The most striking feature of this site is a tyrosine on an exposed loop of the target, an aromatic ring that a binder can surround from several sides. The target is a DUF1934 domain-containing protein from Bacillota, and the binder is a 65-residue minibinder whose second and third helices supply most of the interface. All structures and all judgments of binding here come from computation; no experiment stands behind them.

Target sequence: MSDKKGISMRIKVLGQQFDSDNNKIDEIQLITDATIKNENGLFIIDYTESSENANDNVTTRLRVTEKKLIMTKLSMVSSTLEFEVDNKYHSIYSTIYGDFKMIISTMEYNYNLNKDGVGDIYLKYMVNLGDGEPYSNALQISLYE

Starting binder sequence: SPYRNMSVAEKMEELKKLVDQVEDPEKKKIGEESYDYMNKEMKGPLAVVSFLLDVAIDFVIALLQ

Here is the predicted structure of the unmutated complex.
Amino acid sequence: MSDKKGISMRIKVLGQQFDSDNNKIDEIQLITDATIKNENGLFIIDYTESSENANDNVTTRLRVTEKKLIMTKLSMVSSTLEFEVDNKYHSIYSTIYGDFKMIISTMEYNYNLNKDGVGDIYLKYMVNLGDGEPYSNALQISLYE
Amino acid sequence: SPYRNMSVAEKMEELKKLVDQVEDPEKKKIGEESYDYMNKEMKGPLAVVSFLLDVAIDFVIALLQ
Repeated sequence: MSDKKGISMRIKVLGQQFDSDNNKIDEIQLITDATIKNENGLFIIDYTESSENANDNVTTRLRVTEKKLIMTKLSMVSSTLEFEVDNKYHSIYSTIYGDFKMIISTMEYNYNLNKDGVGDIYLKYMVNLGDGEPYSNALQISLYE
Repeated sequence: SPYRNMSVAEKMEELKKLVDQVEDPEKKKIGEESYDYMNKEMKGPLAVVSFLLDVAIDFVIALLQ
């Protein structure tokens, strides 16, 4: 038996990165179609980023509650990242260049979705992947009809 | 690193330029695989993508040595 079909929506994913002086050094925005379903207060949001080669499409699943967001990229090498205030996420991030110890620290998590999953999620986080200057990062996810 | 303040898009362009400079056929294939890998990783969170691009650029610079 397949899962319940999600409701079609639009999603905007805005990523920003800031240097240690709080200057914005990068920004990426994606607007695309998504599906959303609610499983007992857990929103499951799926969207796909198309590429010139359809075999290179990447599907992202967001699992969202009032306290955390879990992002899974579904590709040849799947990855999962967790964002929750006061709960550092530790992982080994495996790449073709080797394995990197990754620590995600979430500084802010603002959840503003209504019962249908319409609204915004904003989070602020830092990633430690080894040596280097820490960057502050923001992720804003907007779900709308 | 001179590329640390580049955007992800600029780092991807830099990576491509470096791969194009590789002359040895076997090393060039490895560099092209690195570029293709990073092109797919561009769909992750900025912080991770930016770091991996620095790693990828250093990796291809080593191929040029």

The loop tyrosine is target Tyr97. In the starting model, binder Ser34, Tyr37, Val55, Ala56 and Phe59 gather around it. Nearby, binder Glu41 hydrogen-bonds to target Tyr93, Lys40 forms a salt bridge with target Asp56, and Leu46 sits among target Gln16, Gln17, Asp26 and Ile28. This starting binder is the first parent sequence.

The first candidate carries E41K/S50F, and the pair is predicted to diminish binding strongly, so the parent sequence stands. In the parent, Glu41 on helix 2 hydrogen-bonds to target Tyr93, while Ser50 on helix 3 only grazes target Gln17. The modelled complex is too uncertain to show what Lys41 or Phe50 does instead. Reversing the charge at 41 may cost the bond to Tyr93, but the two substitutions cannot be separated.

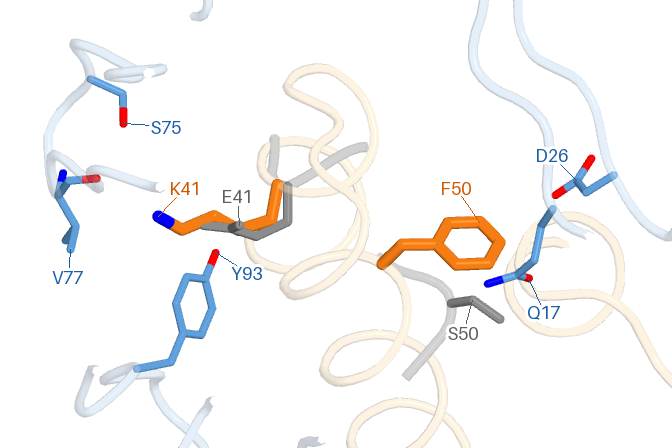
Close-up of E41K/S50F laid onto the earlier design's pose, with the old side chains gray, the new ones orange and target Gln17, Asp26, Ser75, Val77 and Tyr93 blue. The close-ups each come from a single predicted structure, whose polar contacts are dashed; some don't hold up in repeat predictions, and the text doesn't count them.

Next comes M38W/V55M, which is also predicted to diminish binding strongly and is not kept. Trp38, on helix 2, gains a hydrogen bond and a broad contact with target Tyr97, where Met38 had little. Met55, on helix 3, still rests against target Tyr97 and Phe100, as Val55 did. Elsewhere, binder Tyr37 leaves Thr95 and Tyr97, and Glu41 loses Tyr93. Perhaps the bulk of the new side chains displaces these neighbors.

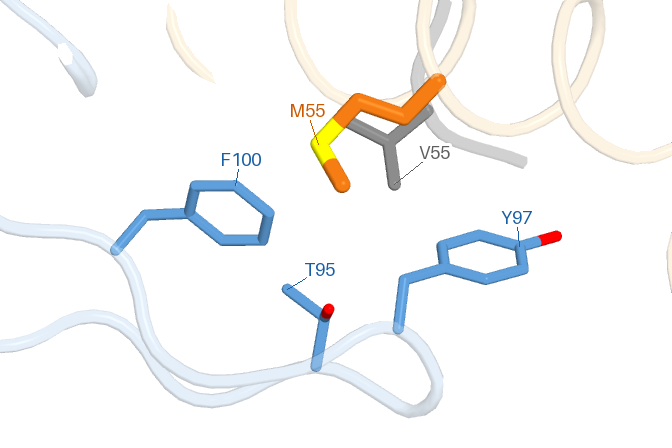
Close-up of V55M beside target Thr95, Tyr97 and Phe100.

With K43I/L46F, predicted binding stays about level, and the parent sequence is retained. Lys43, near the end of helix 2, lies against target Glu49 and Val58, and its backbone hydrogen-bonds to Lys73; Ile43 keeps only faint contact with Glu49 and Lys73. At the start of helix 3, Phe46 swaps Leu46's surroundings for target Met71, Leu81, Phe83 and Leu139. This greasy new setting suits an aromatic ring, which may offset what is lost at 43.

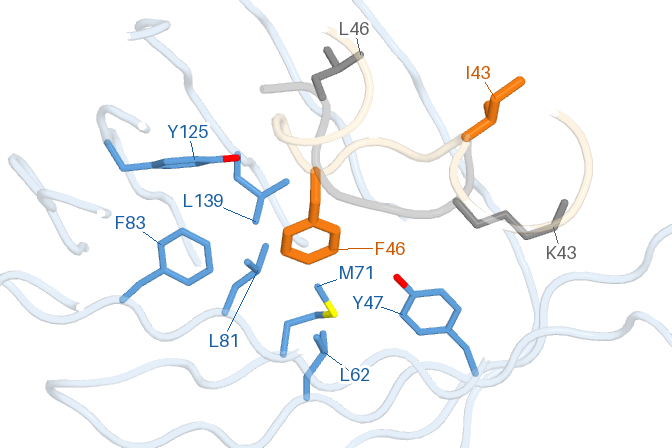
Close-up of K43I/L46F with target Tyr47, Leu62, Met71, Leu81, Phe83, Tyr125 and Leu139.

The S7R/L46F candidate is predicted to diminish binding strongly, leaving the parent sequence unchanged. Ser7, in a loop, touches target Asp26, and Leu46 reaches the same residue from helix 3. No reliable contacts can be read for Arg7 or Phe46. Arginine's charge could in principle suit Asp26, so charge alone does not explain the result; its much greater size may be the difficulty. L46F appeared in the previous candidate without such a drop, which casts suspicion on S7R without proving it.

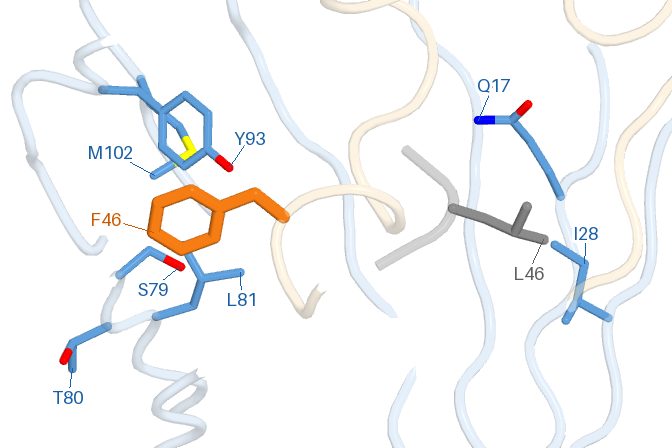
Close-up of L46F laid onto the earlier design's pose, near target Gln17, Ile28, Ser79, Thr80, Leu81, Tyr93 and Met102.

F51L/A56W is predicted to diminish binding, and neither substitution is carried forward. Both positions are on helix 3. Phe51 contacts target Phe100 and Leu129; Leu51 keeps Leu129 but trades Phe100 for Val127, Asn128 and Tyr135. Trp56 still meets Tyr97, as the small Ala56 did. Meanwhile Ser34 loses its hydrogen bond to Tyr97 and Lys40 its salt bridge with Asp56. A large ring at 56 may crowd the tyrosine, though F51L could share the blame.

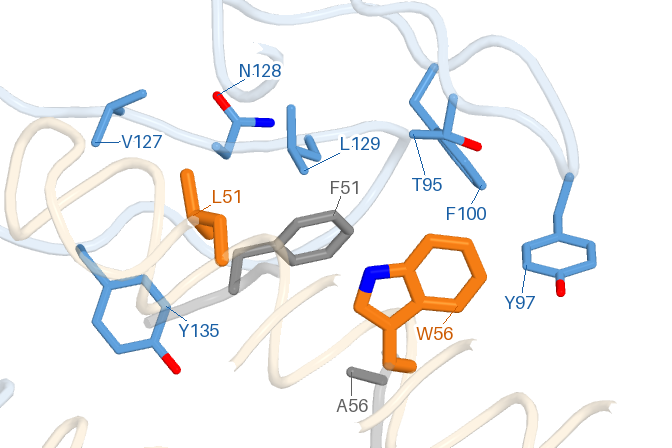
Close-up of F51L/A56W with target Thr95, Tyr97, Phe100, Val127, Asn128, Leu129 and Tyr135.

The N39K/K43Y candidate is predicted to boost binding, and both substitutions enter the parent sequence. On helix 2, Asn39 had no lasting partner on the target, whereas Lys39 forms a salt bridge with target Glu52. Lys43 gives up Glu49, Val58 and its backbone bond to Lys73; Tyr43 instead lies against target Gln29 and Leu30. Pairing a positive side chain with Glu52 is a plausible source of the gain, but Tyr43 arrives with it and the credit cannot be divided.

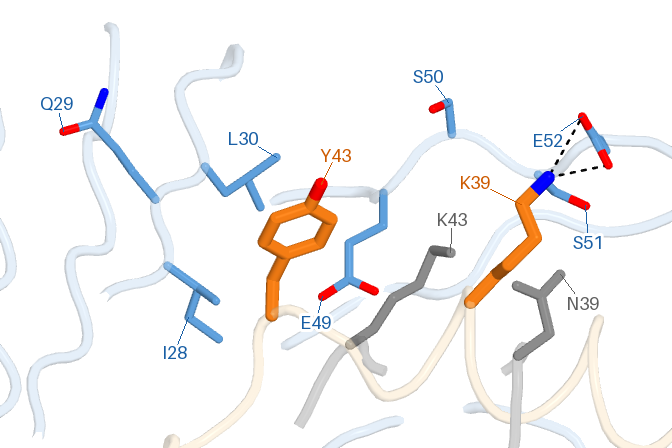
Close-up of N39K/K43Y with target Ile28, Gln29, Leu30, Glu49, Ser50, Ser51 and Glu52.

Built on that new parent, E41M/A56F is predicted to diminish binding strongly and is set aside. Met41 rests on target Lys73, but the hydrogen bond from Glu41 to Tyr93 is gone. Phe56 remains against Tyr97, where Ala56 was, while binder Tyr37 loses both Thr95 and Tyr97. Methionine cannot replace the polar bond Glu41 made, which probably hurts; the added bulk at 56 may matter too.

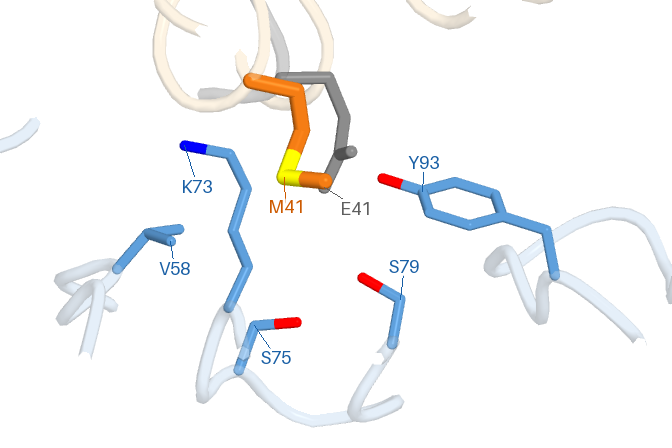
Close-up of E41M with target Val58, Lys73, Ser75, Ser79 and Tyr93.

A47D/A56H, two substitutions on helix 3, is likewise predicted to diminish binding strongly, and the parent sequence holds. Ala47 nestles against target Tyr125 and Val127, with a backbone hydrogen bond to Tyr125; Ala56 touches Tyr97. The model gives no dependable placement for Asp47 or His56. A charged group beside Val127 is a poor match in polarity, a likely but unproven reason.

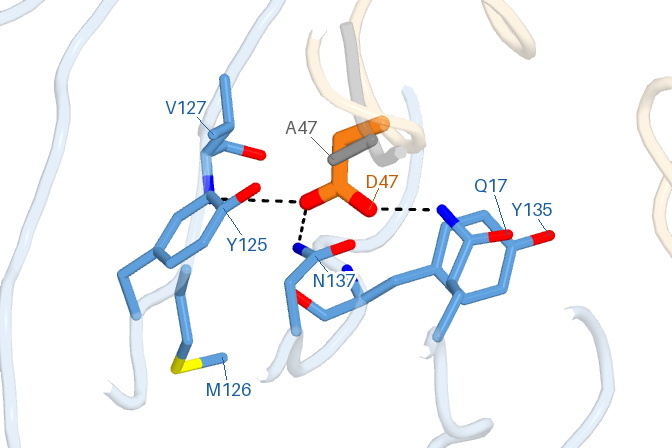
Close-up of A47D with target Gln17, Tyr125, Met126, Val127, Tyr135 and Asn137.

K40Q/P45D is predicted to boost binding, and the parent sequence now includes both substitutions alongside Lys39 and Tyr43. Lys40 had a salt bridge with target Asp56 and touched Val58. Gln40 hydrogen-bonds to Asp56's side chain and to the backbones of Asp56 and Met76, while also contacting Val58, Ser75 and Met76. In the loop between helices 2 and 3, Pro45 sat on Met71, Leu81 and Phe83; Asp45 keeps Leu81 and adds a hydrogen bond to Tyr125. Glu41 also gains a salt bridge with Lys73. The richer polar bonding may explain the improvement, with no way to rank the two changes.

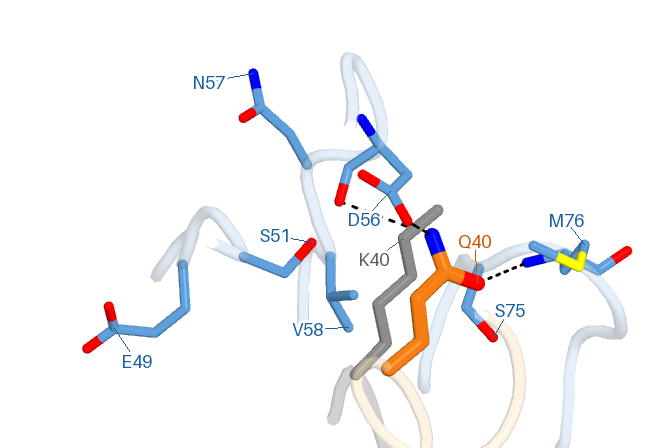
Close-up of K40Q with target Glu49, Ser51, Asp56, Asn57, Val58, Ser75 and Met76.

For E41N/L46K, the prediction is again strongly diminished binding, and the parent sequence persists. Asn41 loses both the salt bridge with target Lys73 and the hydrogen bond to Tyr93, touching Val77 instead. Lys46 gains a salt bridge with Asp26 and keeps Gln17 and Ile28, but leaves Gly15 and Gln16. The new ion pair evidently does not compensate; the loss of Glu41's charge opposite Lys73 is one likely cause.

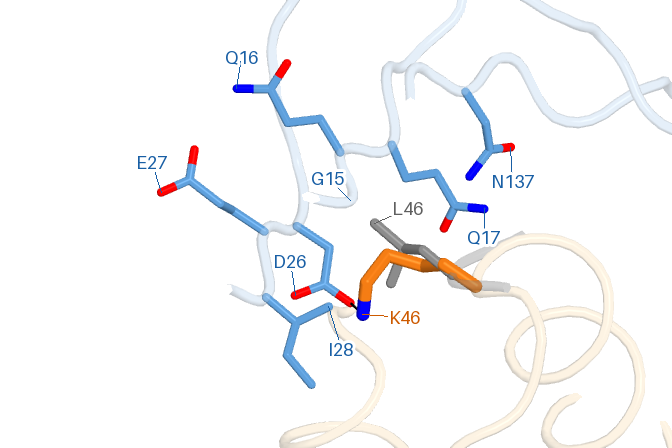
Close-up of L46K with target Gly15, Gln16, Gln17, Asp26, Glu27, Ile28 and Asn137.

D36R/A47N is predicted to diminish binding, so neither substitution is adopted. Asp36, on helix 2, has no settled partner, while Arg36 lies against target Asp56. Asn47 keeps Val127 and adds hydrogen bonds to Gln17 and to Val127's backbone. Yet Glu41 exchanges its Lys73 salt bridge for a hydrogen bond to Ser75, and Val55 leaves Phe100. The direct contacts look better, not worse, so they do not explain the result; the losses elsewhere may.

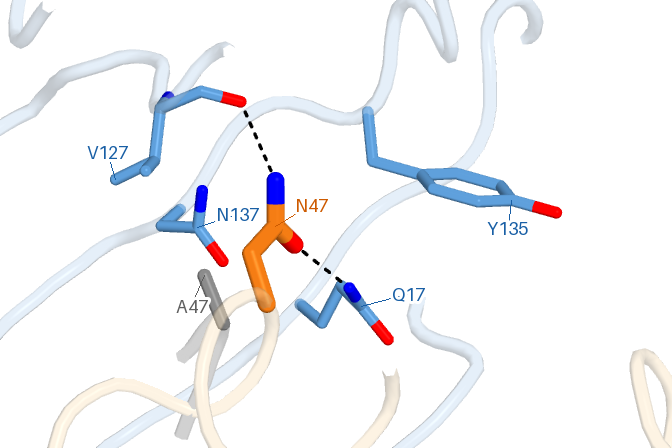
Close-up of A47N with target Gln17, Val127, Tyr135 and Asn137.

L46I/F59D leaves predicted binding about where it was, and the parent sequence is kept. Ile46 retains all of Leu46's partners, target Gly15, Gln16, Gln17, Asp26 and Ile28, and adds Glu27. Near the end of helix 3, Asp59 nearly abandons Tyr97, which Phe59 had covered, though binder Met38 now reaches that tyrosine. Isoleucine's similar size and greasiness plausibly explain how the contacts at 46 survive.

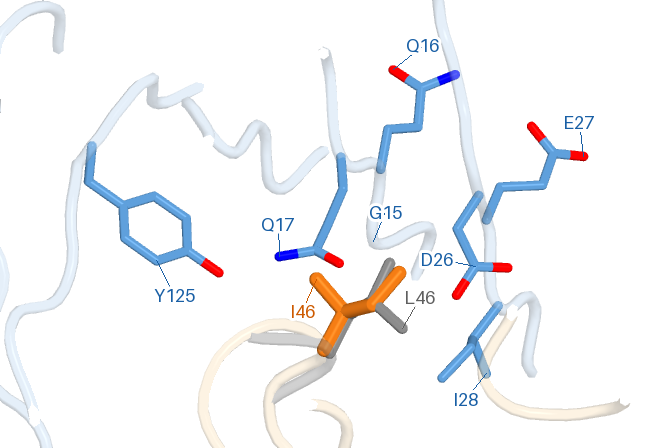
Close-up of L46I with target Gly15, Gln16, Gln17, Asp26, Glu27, Ile28 and Tyr125.

The M42P/F51V candidate is predicted to diminish binding strongly and is not retained. Met42 made only a glancing contact with target Ile28, and Pro42 makes none. Val51 keeps Leu129 and finds Tyr135 but loses Phe100. Glu41's salt bridge with Lys73 disappears as well. Proline fits poorly inside a helix, so a disturbed helix 2 is a reasonable suspicion, although the smaller side chain at 51 may contribute.

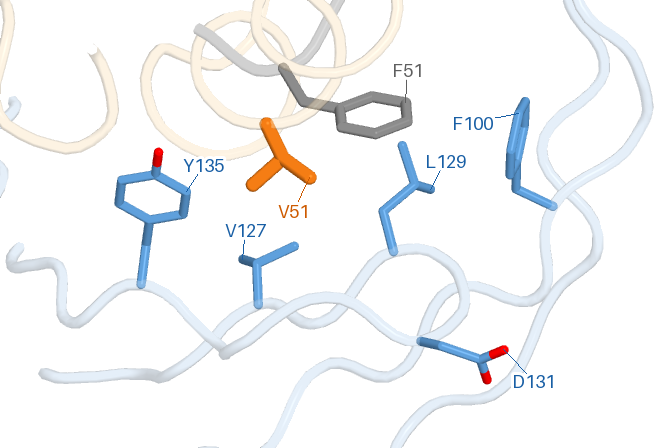
Close-up of F51V with target Phe100, Val127, Leu129, Asp131 and Tyr135.

D45E/F51W has essentially no predicted effect on binding, and the parent sequence remains. Glu45 reproduces Asp45's contacts with target Leu81 and Tyr125, including the hydrogen bond to Tyr125. Trp51 holds Phe51's partners, Phe100 and Leu129, and adds Tyr93. Both substitutions preserve the character of the original side chain, acidic at 45 and aromatic at 51, which fits the flat outcome.

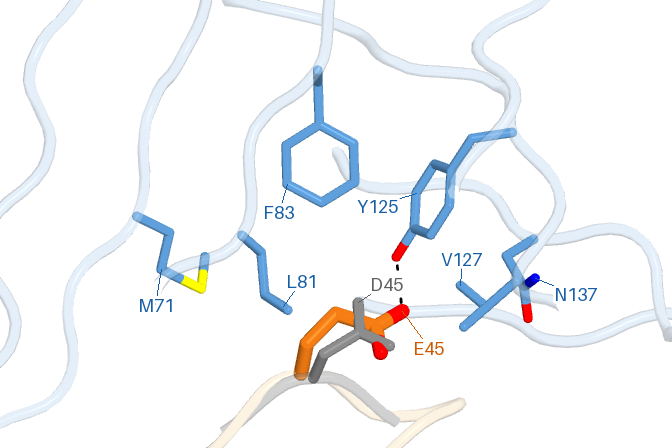
Close-up of D45E with target Met71, Leu81, Phe83, Tyr125, Val127 and Asn137.

E41M/L46Y is predicted to diminish binding strongly; the parent sequence is unchanged. Met41 still touches target Tyr93 but has neither the hydrogen bond to it nor the salt bridge with Lys73. Tyr46 keeps Gly15 and Ile28 and picks up Glu27, while losing Gln16, Gln17 and Asp26. The missing charge at 41 is a likely factor, and the larger, more polar ring at 46 may be another.

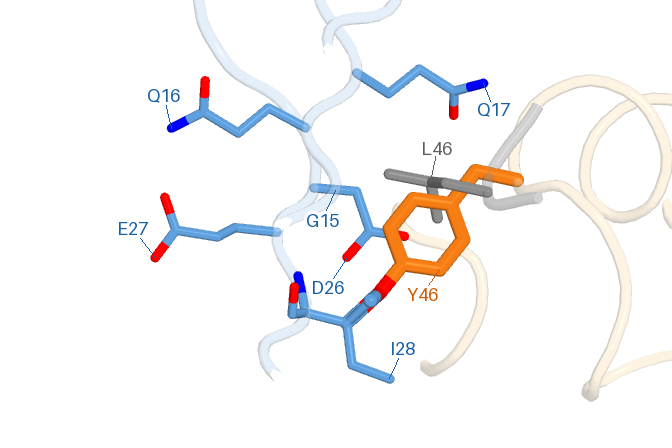
Close-up of L46Y with target Gly15, Gln16, Gln17, Asp26, Glu27 and Ile28.

S34K/Q40P is predicted to diminish binding strongly, and both are dropped. Lys34 stays against target Tyr97 but replaces Ser34's side-chain hydrogen bond with one from its backbone. Pro40 loses Gln40's hydrogen bonds to Asp56 and Met76 and retains only light touches there and at Val58. Glu41's salt bridge with Lys73 goes too. Proline can neither make glutamine's side-chain bonds nor sit comfortably in a helix, a probable reason for much of the loss.

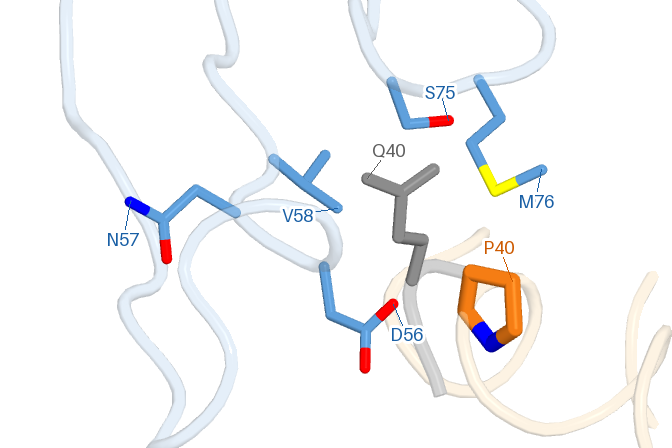
Close-up of Q40P with target Asp56, Asn57, Val58, Ser75 and Met76.

L46V/L52Y is predicted to diminish binding strongly, so the parent sequence survives intact. Val46 keeps every one of Leu46's partners. On helix 3, Tyr52 stays with target Tyr93 and Thr95, exchanges Phe100 for Tyr97, and hydrogen-bonds to Ile96's backbone. At the same time, binder Tyr37 loses Thr95 and Tyr97, and Glu41 loses Tyr93. The larger ring at 52 may be pushing these neighbors aside, though L46V is not cleared.

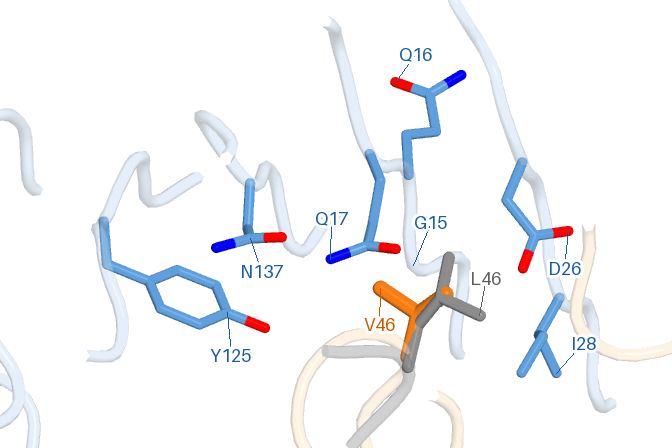
Close-up of L46V with target Gly15, Gln16, Gln17, Asp26, Ile28, Tyr125 and Asn137.

The overall best is therefore the parent carrying N39K, K43Y, K40Q and P45D, predicted to bind far better than the starting design.

Final binder sequence: SPYRNMSVAEKMEELKKLVDQVEDPEKKKIGEESYDYMKQEMYGDLAVVSFLLDVAIDFVIALLQ

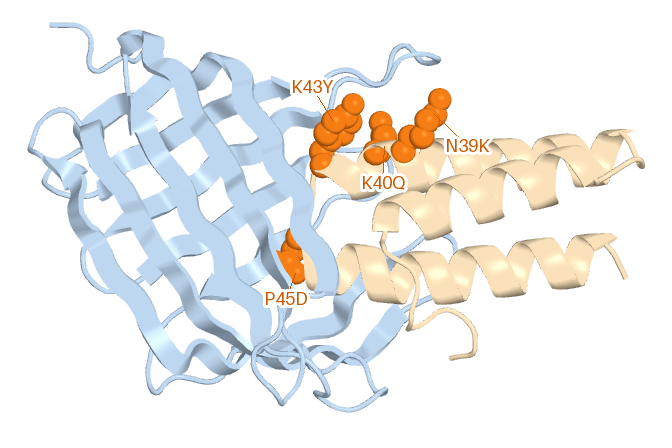
The whole final complex, with the target pale blue, the binder pale orange and the side chains that differ from the start shown as orange spheres.

What the predictions favor is a greasy helix 3 flanked by well-matched polar groups on helix 2. Glu41 serves target Lys73 and Tyr93, and every candidate that replaces it, with lysine, methionine or asparagine, is predicted to fall far behind, though always with a second change. Gln40 suits the polar edge at Asp56 and Met76; proline there is best avoided. An acid at 45, aspartate or glutamate, can bond to Tyr125. Tyr43 belongs to the best design, where it contacts Glu49 and Val58 and bonds to Ser50's backbone. Lys39 came in with it, but its salt bridge with Glu52 is not among the final model's contacts, so its share is uncertain.

On helix 3, position 46 favors a compact greasy side chain. Leucine is the safest choice and isoleucine looks tolerable, while lysine, tyrosine and valine appear only in poor pairings, and phenylalanine gives mixed results. Position 51 favors an aromatic facing Phe100 and Leu129; leucine and valine accompany losses. Ala47 and Ala56 are best left small: aspartate or asparagine at 47, and tryptophan, phenylalanine or histidine at 56, all coincide with weaker predictions. Leu52 and Val55 also seem better left alone.

Around Tyr97, then, the predictions favor a close fit over added bulk. New contacts are not enough by themselves: several losing candidates gain bonds from binder Arg4 near target Pro134 while giving up those of Glu41 or Tyr37. Since nearly every lesson comes from paired substitutions, each is best treated as a lead to test singly.